User: The target is signal peptidase complex subunit 2 from Cyberlindnera jadinii.

Target sequence: MNFKTANIHSTQDMRNAVDERLPLVLSTLGYQESFILVDTKLALGYLSVLAAGGAFLLEKKLKFEEGLPYLKLLLLAYFILTSLSWLYQKFVIKNTIYTGKKGKNVVTIGGEVDKYTPEYKLTITVKSEGRDAGSTQEVVLPFTSVFDKYGNLHEGELAAWIKDQLELNEKNK

Starting binder: MIFEIIEKLMDIGDVINFILTILAFILIDKHKPEKLKKVLKGIFITAILDVIYEELWEKIKKKRKQQ

A model of the two together, with the target as the first chain:
Amino acid sequence: MNFKTANIHSTQDMRNAVDERLPLVLSTLGYQESFILVDTKLALGYLSVLAAGGAFLLEKKLKFEEGLPYLKLLLLAYFILTSLSWLYQKFVIKNTIYTGKKGKNVVTIGGEVDKYTPEYKLTITVKSEGRDAGSTQEVVLPFTSVFDKYGNLHEGELAAWIKDQLELNEKNK
Amino acid sequence: MIFEIIEKLMDIGDVINFILTILAFILIDKHKPEKLKKVLKGIFITAILDVIYEELWEKIKKKRKQQ
């Protein structure tokens, strides 16, 4: 069964249906999903735990005076790591729903919905191998273009729409 | 609805973590090692919980996409 059903009177339900099927649709276009953004966030988190654990153990085992310079350094490292992780989450990951790769192109798709409009605002970023900055565009998917009156998500129409948006992004390099 | 609540809880945890970190620096300046030990324990526990949450959330997302 290729249909995903959603309540057409709920923009959040329609968004969830699109988000759930988007990786499948992009897979049919030849993209393979990547978790690089999430893995990077986790790496920062693990380093933060090491810094925090080090600070805790240092204060527990050493006298305050002996451990003070090292404690300051560990707390500073922790603060920097957690600040970077927070900034990374808020400005890079933010509302990202998909990250995938096809050949040398990396595509990152983020999405937001307004509660009062039947529109899915997508931010599509395509980064080519050898470039540090990608091409970003904001596009709007009207839910009426991909859902029928019964609430079935037509994956073929979604695939065609997203393919067109990716081709437009390529032209705007 | 549930994802909205989870996002708010994550934001609250981040704020608490930053507050505890600032408090730790203040306690170092005031030379209060008794309270500092408690704050450092809190920071360590919060950091562990944050990573555990991120791991569980990502495993849940990967499992949903495989279905």

All structures and effects here are computed, and none has been confirmed by experiment.

The first step makes the replacements Lys37Arg/Ala47Leu in the binder's second helix. Lys37 touches target Glu59, and Ala47 sits against target Val49 and Tyr78. Would the binder bind better or worse?

Expert: Worse, the prediction says. The variant has no reliable placement on the target. Leucine may be too bulky for alanine's spot, though the two replacements aren't separated here. The starting design remains the parent.

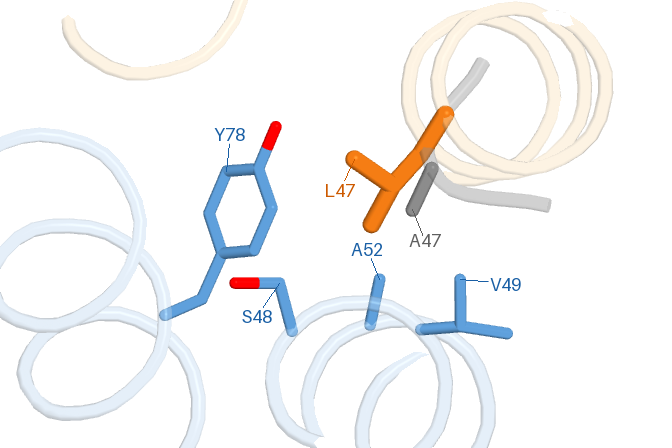
Ala47Leu near target Val49 and Tyr78, with the old side chain gray, the new one orange and target residues blue. In every panel, a dashed line is a polar contact in that particular model; the text counts only contacts that most of the models share.

User: In Asp14Thr/Phe44Tyr, Asp14 rests on target Trp86, and Phe44 covers target Ala52 and Gly53. What is the binding consequence?

Expert: None, as modelled. Thr14 still meets Trp86, while Tyr44 covers the same patch and also reaches target Phe56. Both seem adequate stand-ins, and the parent stays.

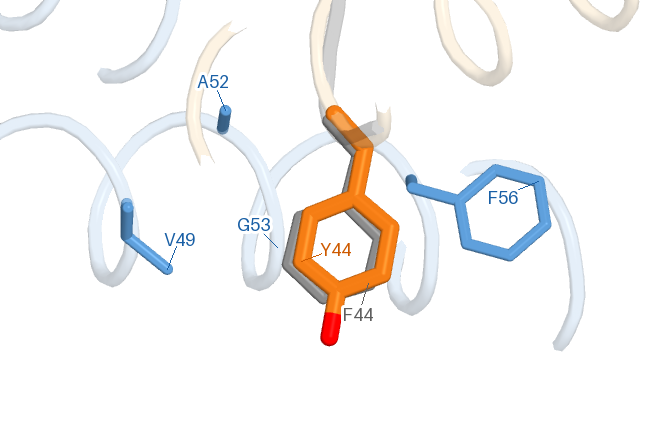
Phe44Tyr beside target Ala52, Gly53 and Phe56.

User: What's the verdict on Ile43Met/Glu58Lys/Arg64Gln? Ile43 touches target Tyr78, Glu58 touches target Val38, and Arg64 has no lasting contact.

Expert: Favourable: predicted binding improves, and this becomes the parent. On the target, Met43 reaches Leu75 as well as Tyr78, Lys58 adds Phe35 and a salt bridge to Asp39, and Gln64 hydrogen-bonds to Glu20. Turning a negative charge positive beside Asp39 plausibly helps, but any of the three could contribute.

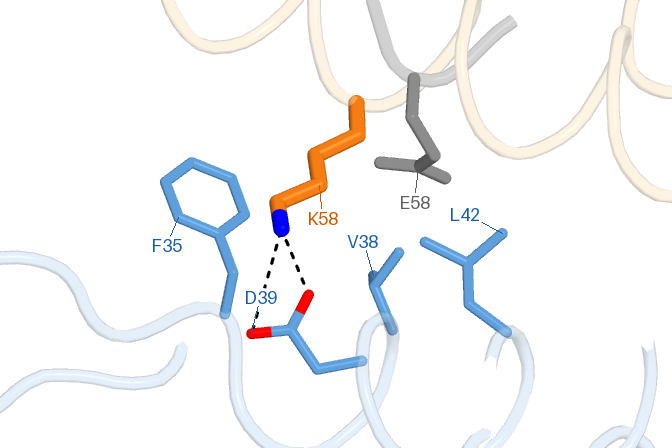
Glu58Lys with target Phe35, Val38 and Asp39.

User: Glu4Leu/Ala24Lys changes the first helix, where Glu4 only grazes target Gln12 and Asn16, and Ala24 lies against target Leu75. Is binding preserved, improved or reduced?

Expert: Reduced, by prediction, and the binder's position becomes uncertain. A long, charged lysine probably fits poorly against Leu75, although Leu4 may share the blame. Neither is kept.

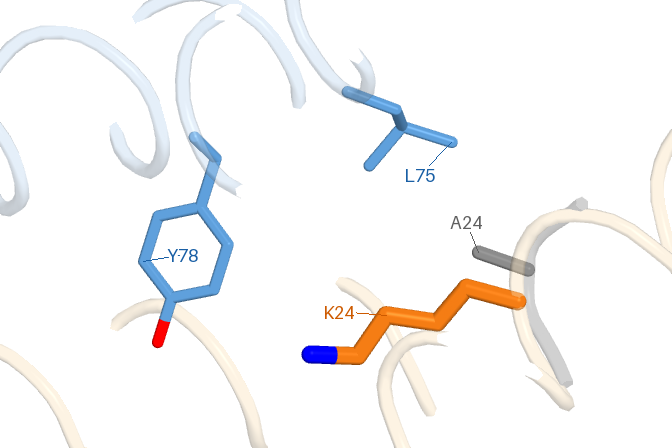
Ala24Lys near target Leu75 and Tyr78.

User: Would Phe25Ile/Phe44Arg bind better or worse? Phe25 contacts target Leu75, and Phe44 now spans target Val49, Ala52 and Gly53.

Expert: Neither, it should be similar. Ile25 loses steady contact. Arg44 lies along target Ala52 and Phe56 and forms a salt bridge with Glu59, while binder Leu40 and Lys41 lose touch with Phe56. The new charge pair may offset the lost packing. The parent stands.

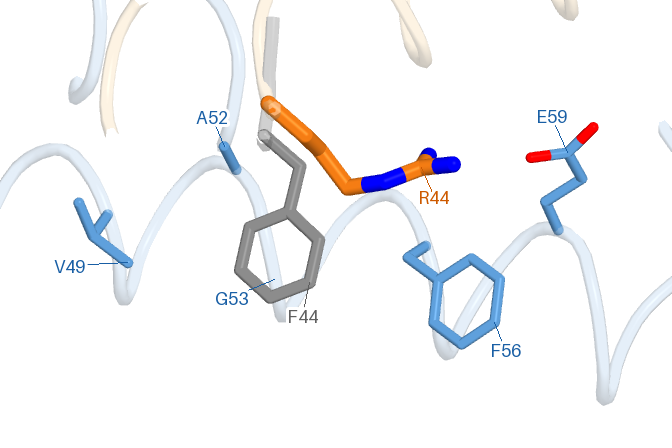
Phe44Arg with target Ala52, Phe56 and Glu59.

User: Next is Ala24His/Leu36Pro. Ala24 faces target Leu75, and Leu36, early in the second helix, leans on target Phe64. What is the consequence, briefly?

Expert: A large predicted decline, with no dependable bound arrangement, so both are dropped. Proline lacks the backbone hydrogen a helix uses and may distort this one. Histidine, like lysine, may crowd position 24. Either could be responsible.

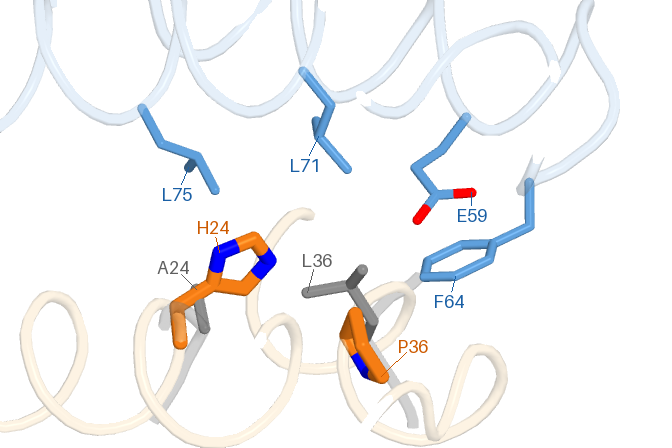
Ala24His/Leu36Pro near target Phe64, Leu71 and Leu75.

User: What's the verdict on Asn17Leu/Thr21Ile? In the first helix, Asn17 hydrogen-bonds to target Tyr78, and Thr21 touches target Phe79.

Expert: Unfavourable, with weaker binding expected. Leu17 meets target Tyr78 and Thr82 without the hydrogen bond, and Ile21 meets Tyr78 and Phe79. The added contacts don't explain the decline; perhaps the larger hydrophobic pair sits awkwardly around Tyr78. The parent is unchanged.

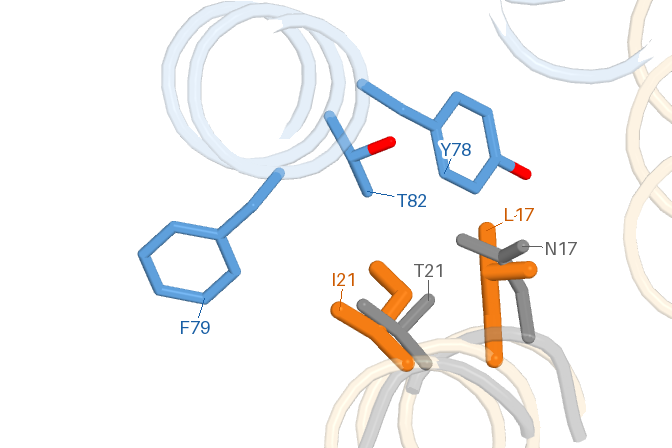
Asn17Leu/Thr21Ile against target Tyr78, Phe79 and Thr82.

User: Is binding preserved, improved or reduced following Lys41Phe/Ala47Thr? The binder's Lys41 lies on target Phe56, and Ala47 on target Val49 and Tyr78.

Expert: Preserved, as computed. Phe41 keeps the Phe56 contact. Thr47 adds target Ser48 and a hydrogen bond to Tyr78, while binder Leu40 loses target Leu71. Position 47 apparently has room for a modest side chain, but neither replacement is carried forward.

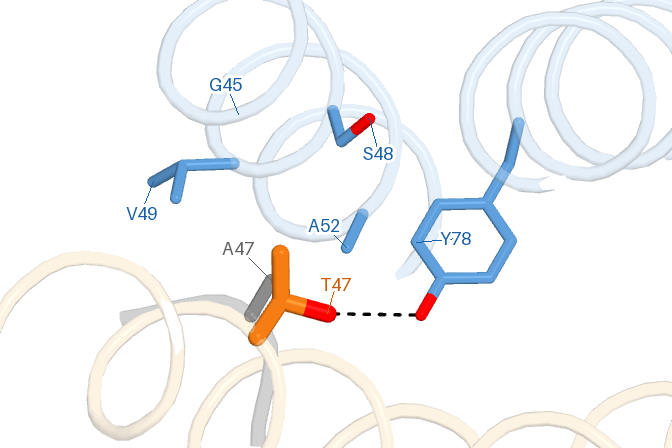
Ala47Thr with target Ser48, Val49 and Tyr78.

User: Asn17Ser/His31Gly/Glu54Asp shortens three side chains. Asn17 bonds to target Tyr78, His31 in the connecting loop touches target Phe64, and Glu54 pairs with target Lys41 while touching Val38 and Leu42. Better or worse?

Expert: Neither; the prediction is about level. Ser17 keeps the hydrogen bond, Asp54 keeps the salt bridge and Leu42, and Gly31 just brushes Phe64. The retained polar contacts may cushion the change, and the histidine seems dispensable. The parent stays.

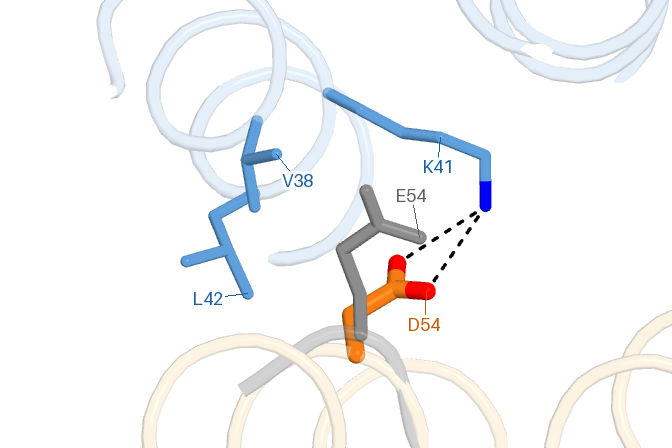
Glu54Asp beside target Val38, Lys41 and Leu42.

User: Lys58Met comes alone. Lys58 lies along target Phe35 and Val38 and pairs with Asp39. A verdict on the consequence?

Expert: Decline, in the model. Methionine keeps Phe35 and Val38 but cannot form the salt bridge. With similar reach and no charge, it suggests that the pairing with Asp39 matters. Lys58 is retained.

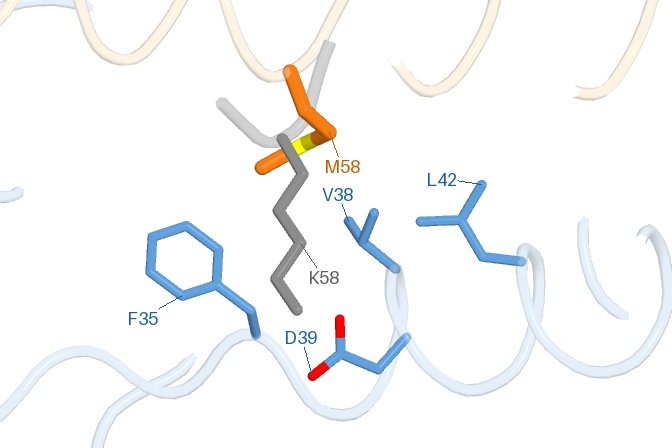
Lys58Met near target Phe35, Val38 and Asp39.

User: And the verdict on Glu54Leu? Glu54 has its salt bridge to target Lys41 and touches target Val38 and Leu42.

Expert: Favourable: binding is predicted to strengthen, making this the parent. Leu54 nestles among target Val38, Leu42 and Lys41, whose side chain is largely hydrocarbon. This spot probably values nonpolar packing above a charge pair, so salt bridges need judging site by site.

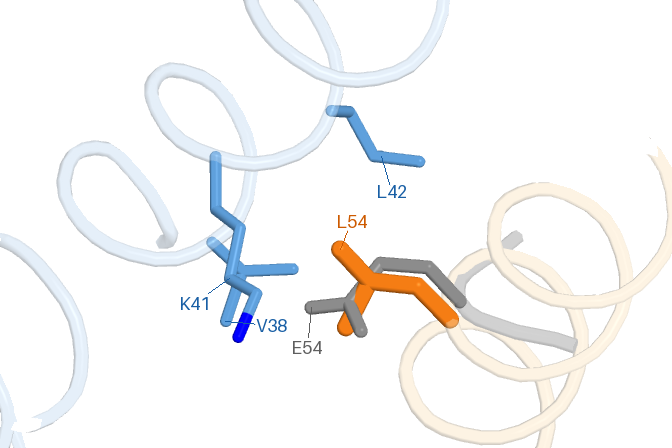
Glu54Leu among target Val38, Lys41 and Leu42.

User: In Met1Ser/Asn17Ala, Met1 at the binder's tip makes only glancing contact with target Asn16, and Asn17 hydrogen-bonds to target Tyr78. Is binding preserved, improved or reduced?

Expert: Improved, and greatly so in the prediction. Both enter the parent. Ser1 still hardly meets Asn16, Ala17 rests on Tyr78 without a hydrogen bond, and binder Ile28 loses target Leu75. These contacts don't account for the gain.

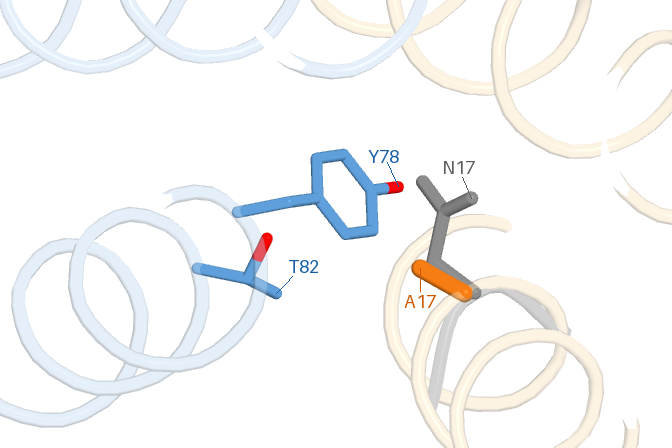
Asn17Ala near target Tyr78 and Thr82.

User: Ala17Asn reverses one of those replacements, at the alanine resting on target Tyr78. Would that bind better or worse?

Expert: Neither, it is expected to be similar, so Ala17 stays. The hydrogen bond to Tyr78 returns, as does binder Ile28's contact with target Leu75, without evident benefit. That points to Ser1 as the likelier source of the previous gain, for reasons the interface doesn't show.

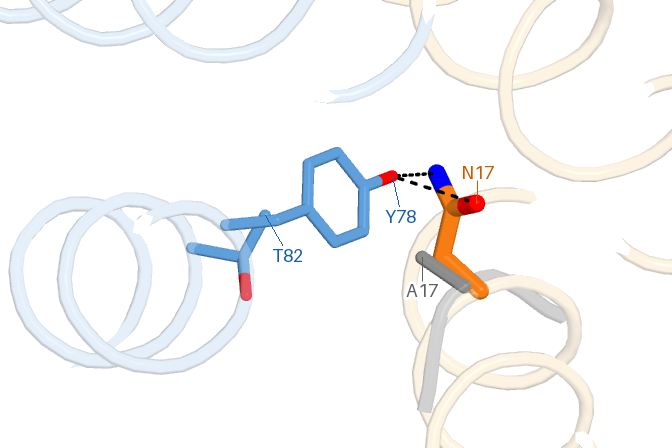
Ala17Asn beside target Tyr78 and Thr82.

User: With Lys37Arg/Lys65Ser, Lys37 touches target Glu59, and Lys65, near the binder's far end, has a salt bridge to target Glu33. The consequence?

Expert: Improvement, as predicted, and this is the new parent. Arg37 forms a salt bridge with Glu59 and also reaches target Lys60, while Ser65 hydrogen-bonds to Glu33. Arginine's broad charged tip may suit Glu59, though the credit can't be divided. Its presence here also makes Leu47 the likelier problem in the first step.

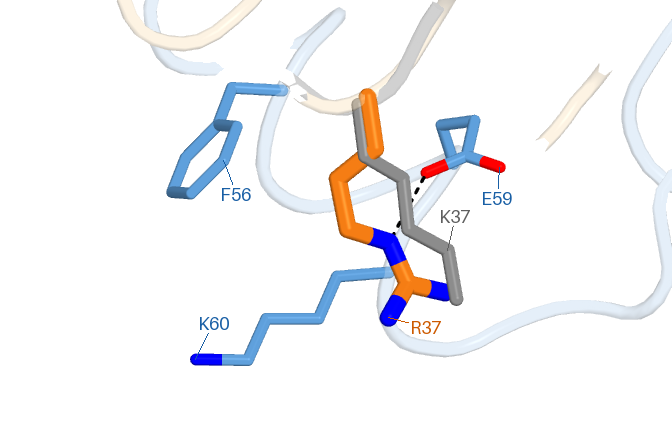
Lys37Arg with target Phe56, Glu59 and Lys60.

User: What's the verdict on Phe25Tyr/Pro33Lys/Leu36Ile? Phe25 contacts target Leu75, while Pro33 and Leu36 both sit against target Phe64.

Expert: Neutral. Computed binding is essentially unchanged. Tyr25 adds hydrogen bonds to the backbone of target Lys72 and Leu76, and Lys33 and Ile36 keep Phe64. The new bonds may merely repay the cost of taking the hydroxyl out of water. The parent is kept.

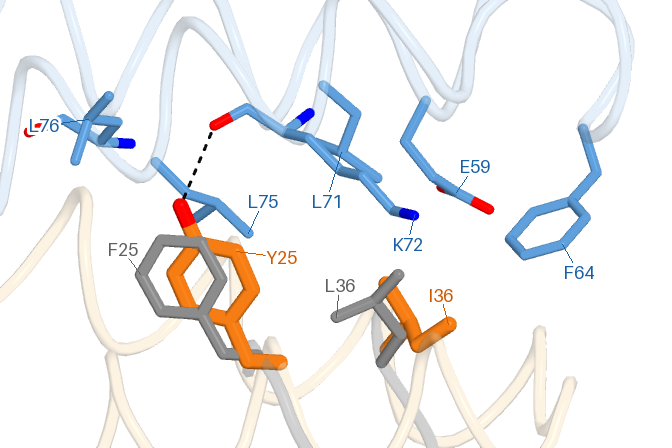
Phe25Tyr/Leu36Ile near target Phe64, Lys72, Leu75 and Leu76.

User: Is binding preserved, improved or reduced following Met43Ala/Phe44Pro/Lys62Pro? All are in the second helix. On the target, Met43 touches Leu75 and Tyr78, Phe44 covers Val49, Ala52 and Gly53, and Lys62 touches Phe35.

Expert: Reduced, sharply, according to the model. Ala43 loses Leu75 and Pro44 loses Val49. Pro62 still meets Phe35, but binder Lys61 no longer does, and Ser65's bond to target Glu33 disappears. The prolines probably disturb the helix, and the smaller side chains may add to the loss. None is adopted.

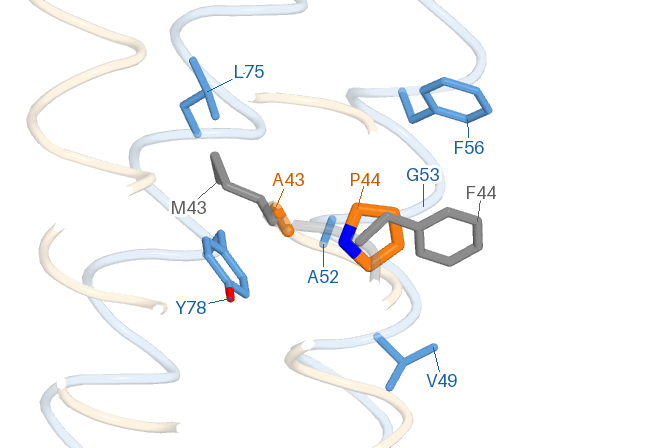
Met43Ala/Phe44Pro near target Val49, Ala52, Leu75 and Tyr78.

User: Which design comes out best, and what does this target want?

Expert: The best is the parent formed by Lys37Arg/Lys65Ser. It carries Met1Ser/Asn17Ala/Lys37Arg/Ile43Met/Glu54Leu/Lys58Met's original lysine at 58, that is Glu58Lys, plus Arg64Gln/Lys65Ser. It has a confidently modelled interface and is predicted to bind far better than the start.

Final binder: SIFEIIEKLMDIGDVIAFILTILAFILIDKHKPEKLRKVLKGMFITAILDVIYLELWKKIKKKQSQQ

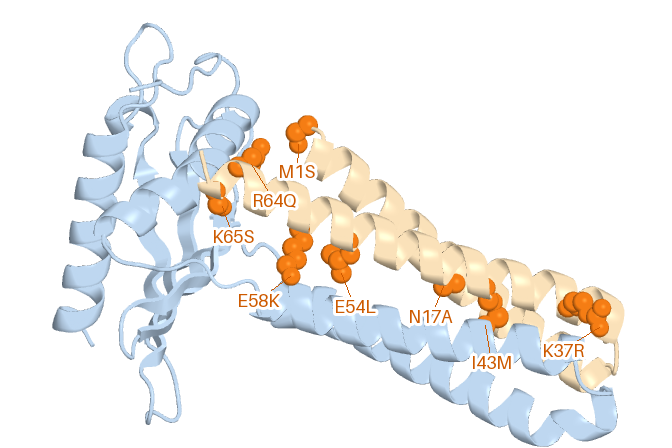
The final complex, with the target pale blue, the binder pale orange and side chains that differ from the start as orange spheres.

The predictions favor two intact helices laying mostly nonpolar side chains along the target. In the first, binder Phe18, Thr21, Ala24, Phe25 and Ile28 cover the stretch from target Leu68 to Phe79. In the second, binder Leu40, Met43, Phe44, Ala47, Ile48 and Val51 follow the surface from target Gly45 to Glu59 and reach across to Leu75 and Tyr78.

The clearest predicted preferences are leucine at binder position 54, against target Val38 and Leu42, and a positive charge at 58, beside target Asp39. Arg37, Gln64 and Ser65, facing target Glu59, Glu20 and Glu33, belong to favored combinations. Ser1 also appears helpful, though its role is unexplained.

Modest side chains seem to suit binder positions 17, 24 and 47, while 25 and 44 tolerate some variety. The predictions argue against bulk at 24 or 47, larger hydrophobic residues at 17 and 21 together, removing the charge at 58, and introducing proline into the second helix.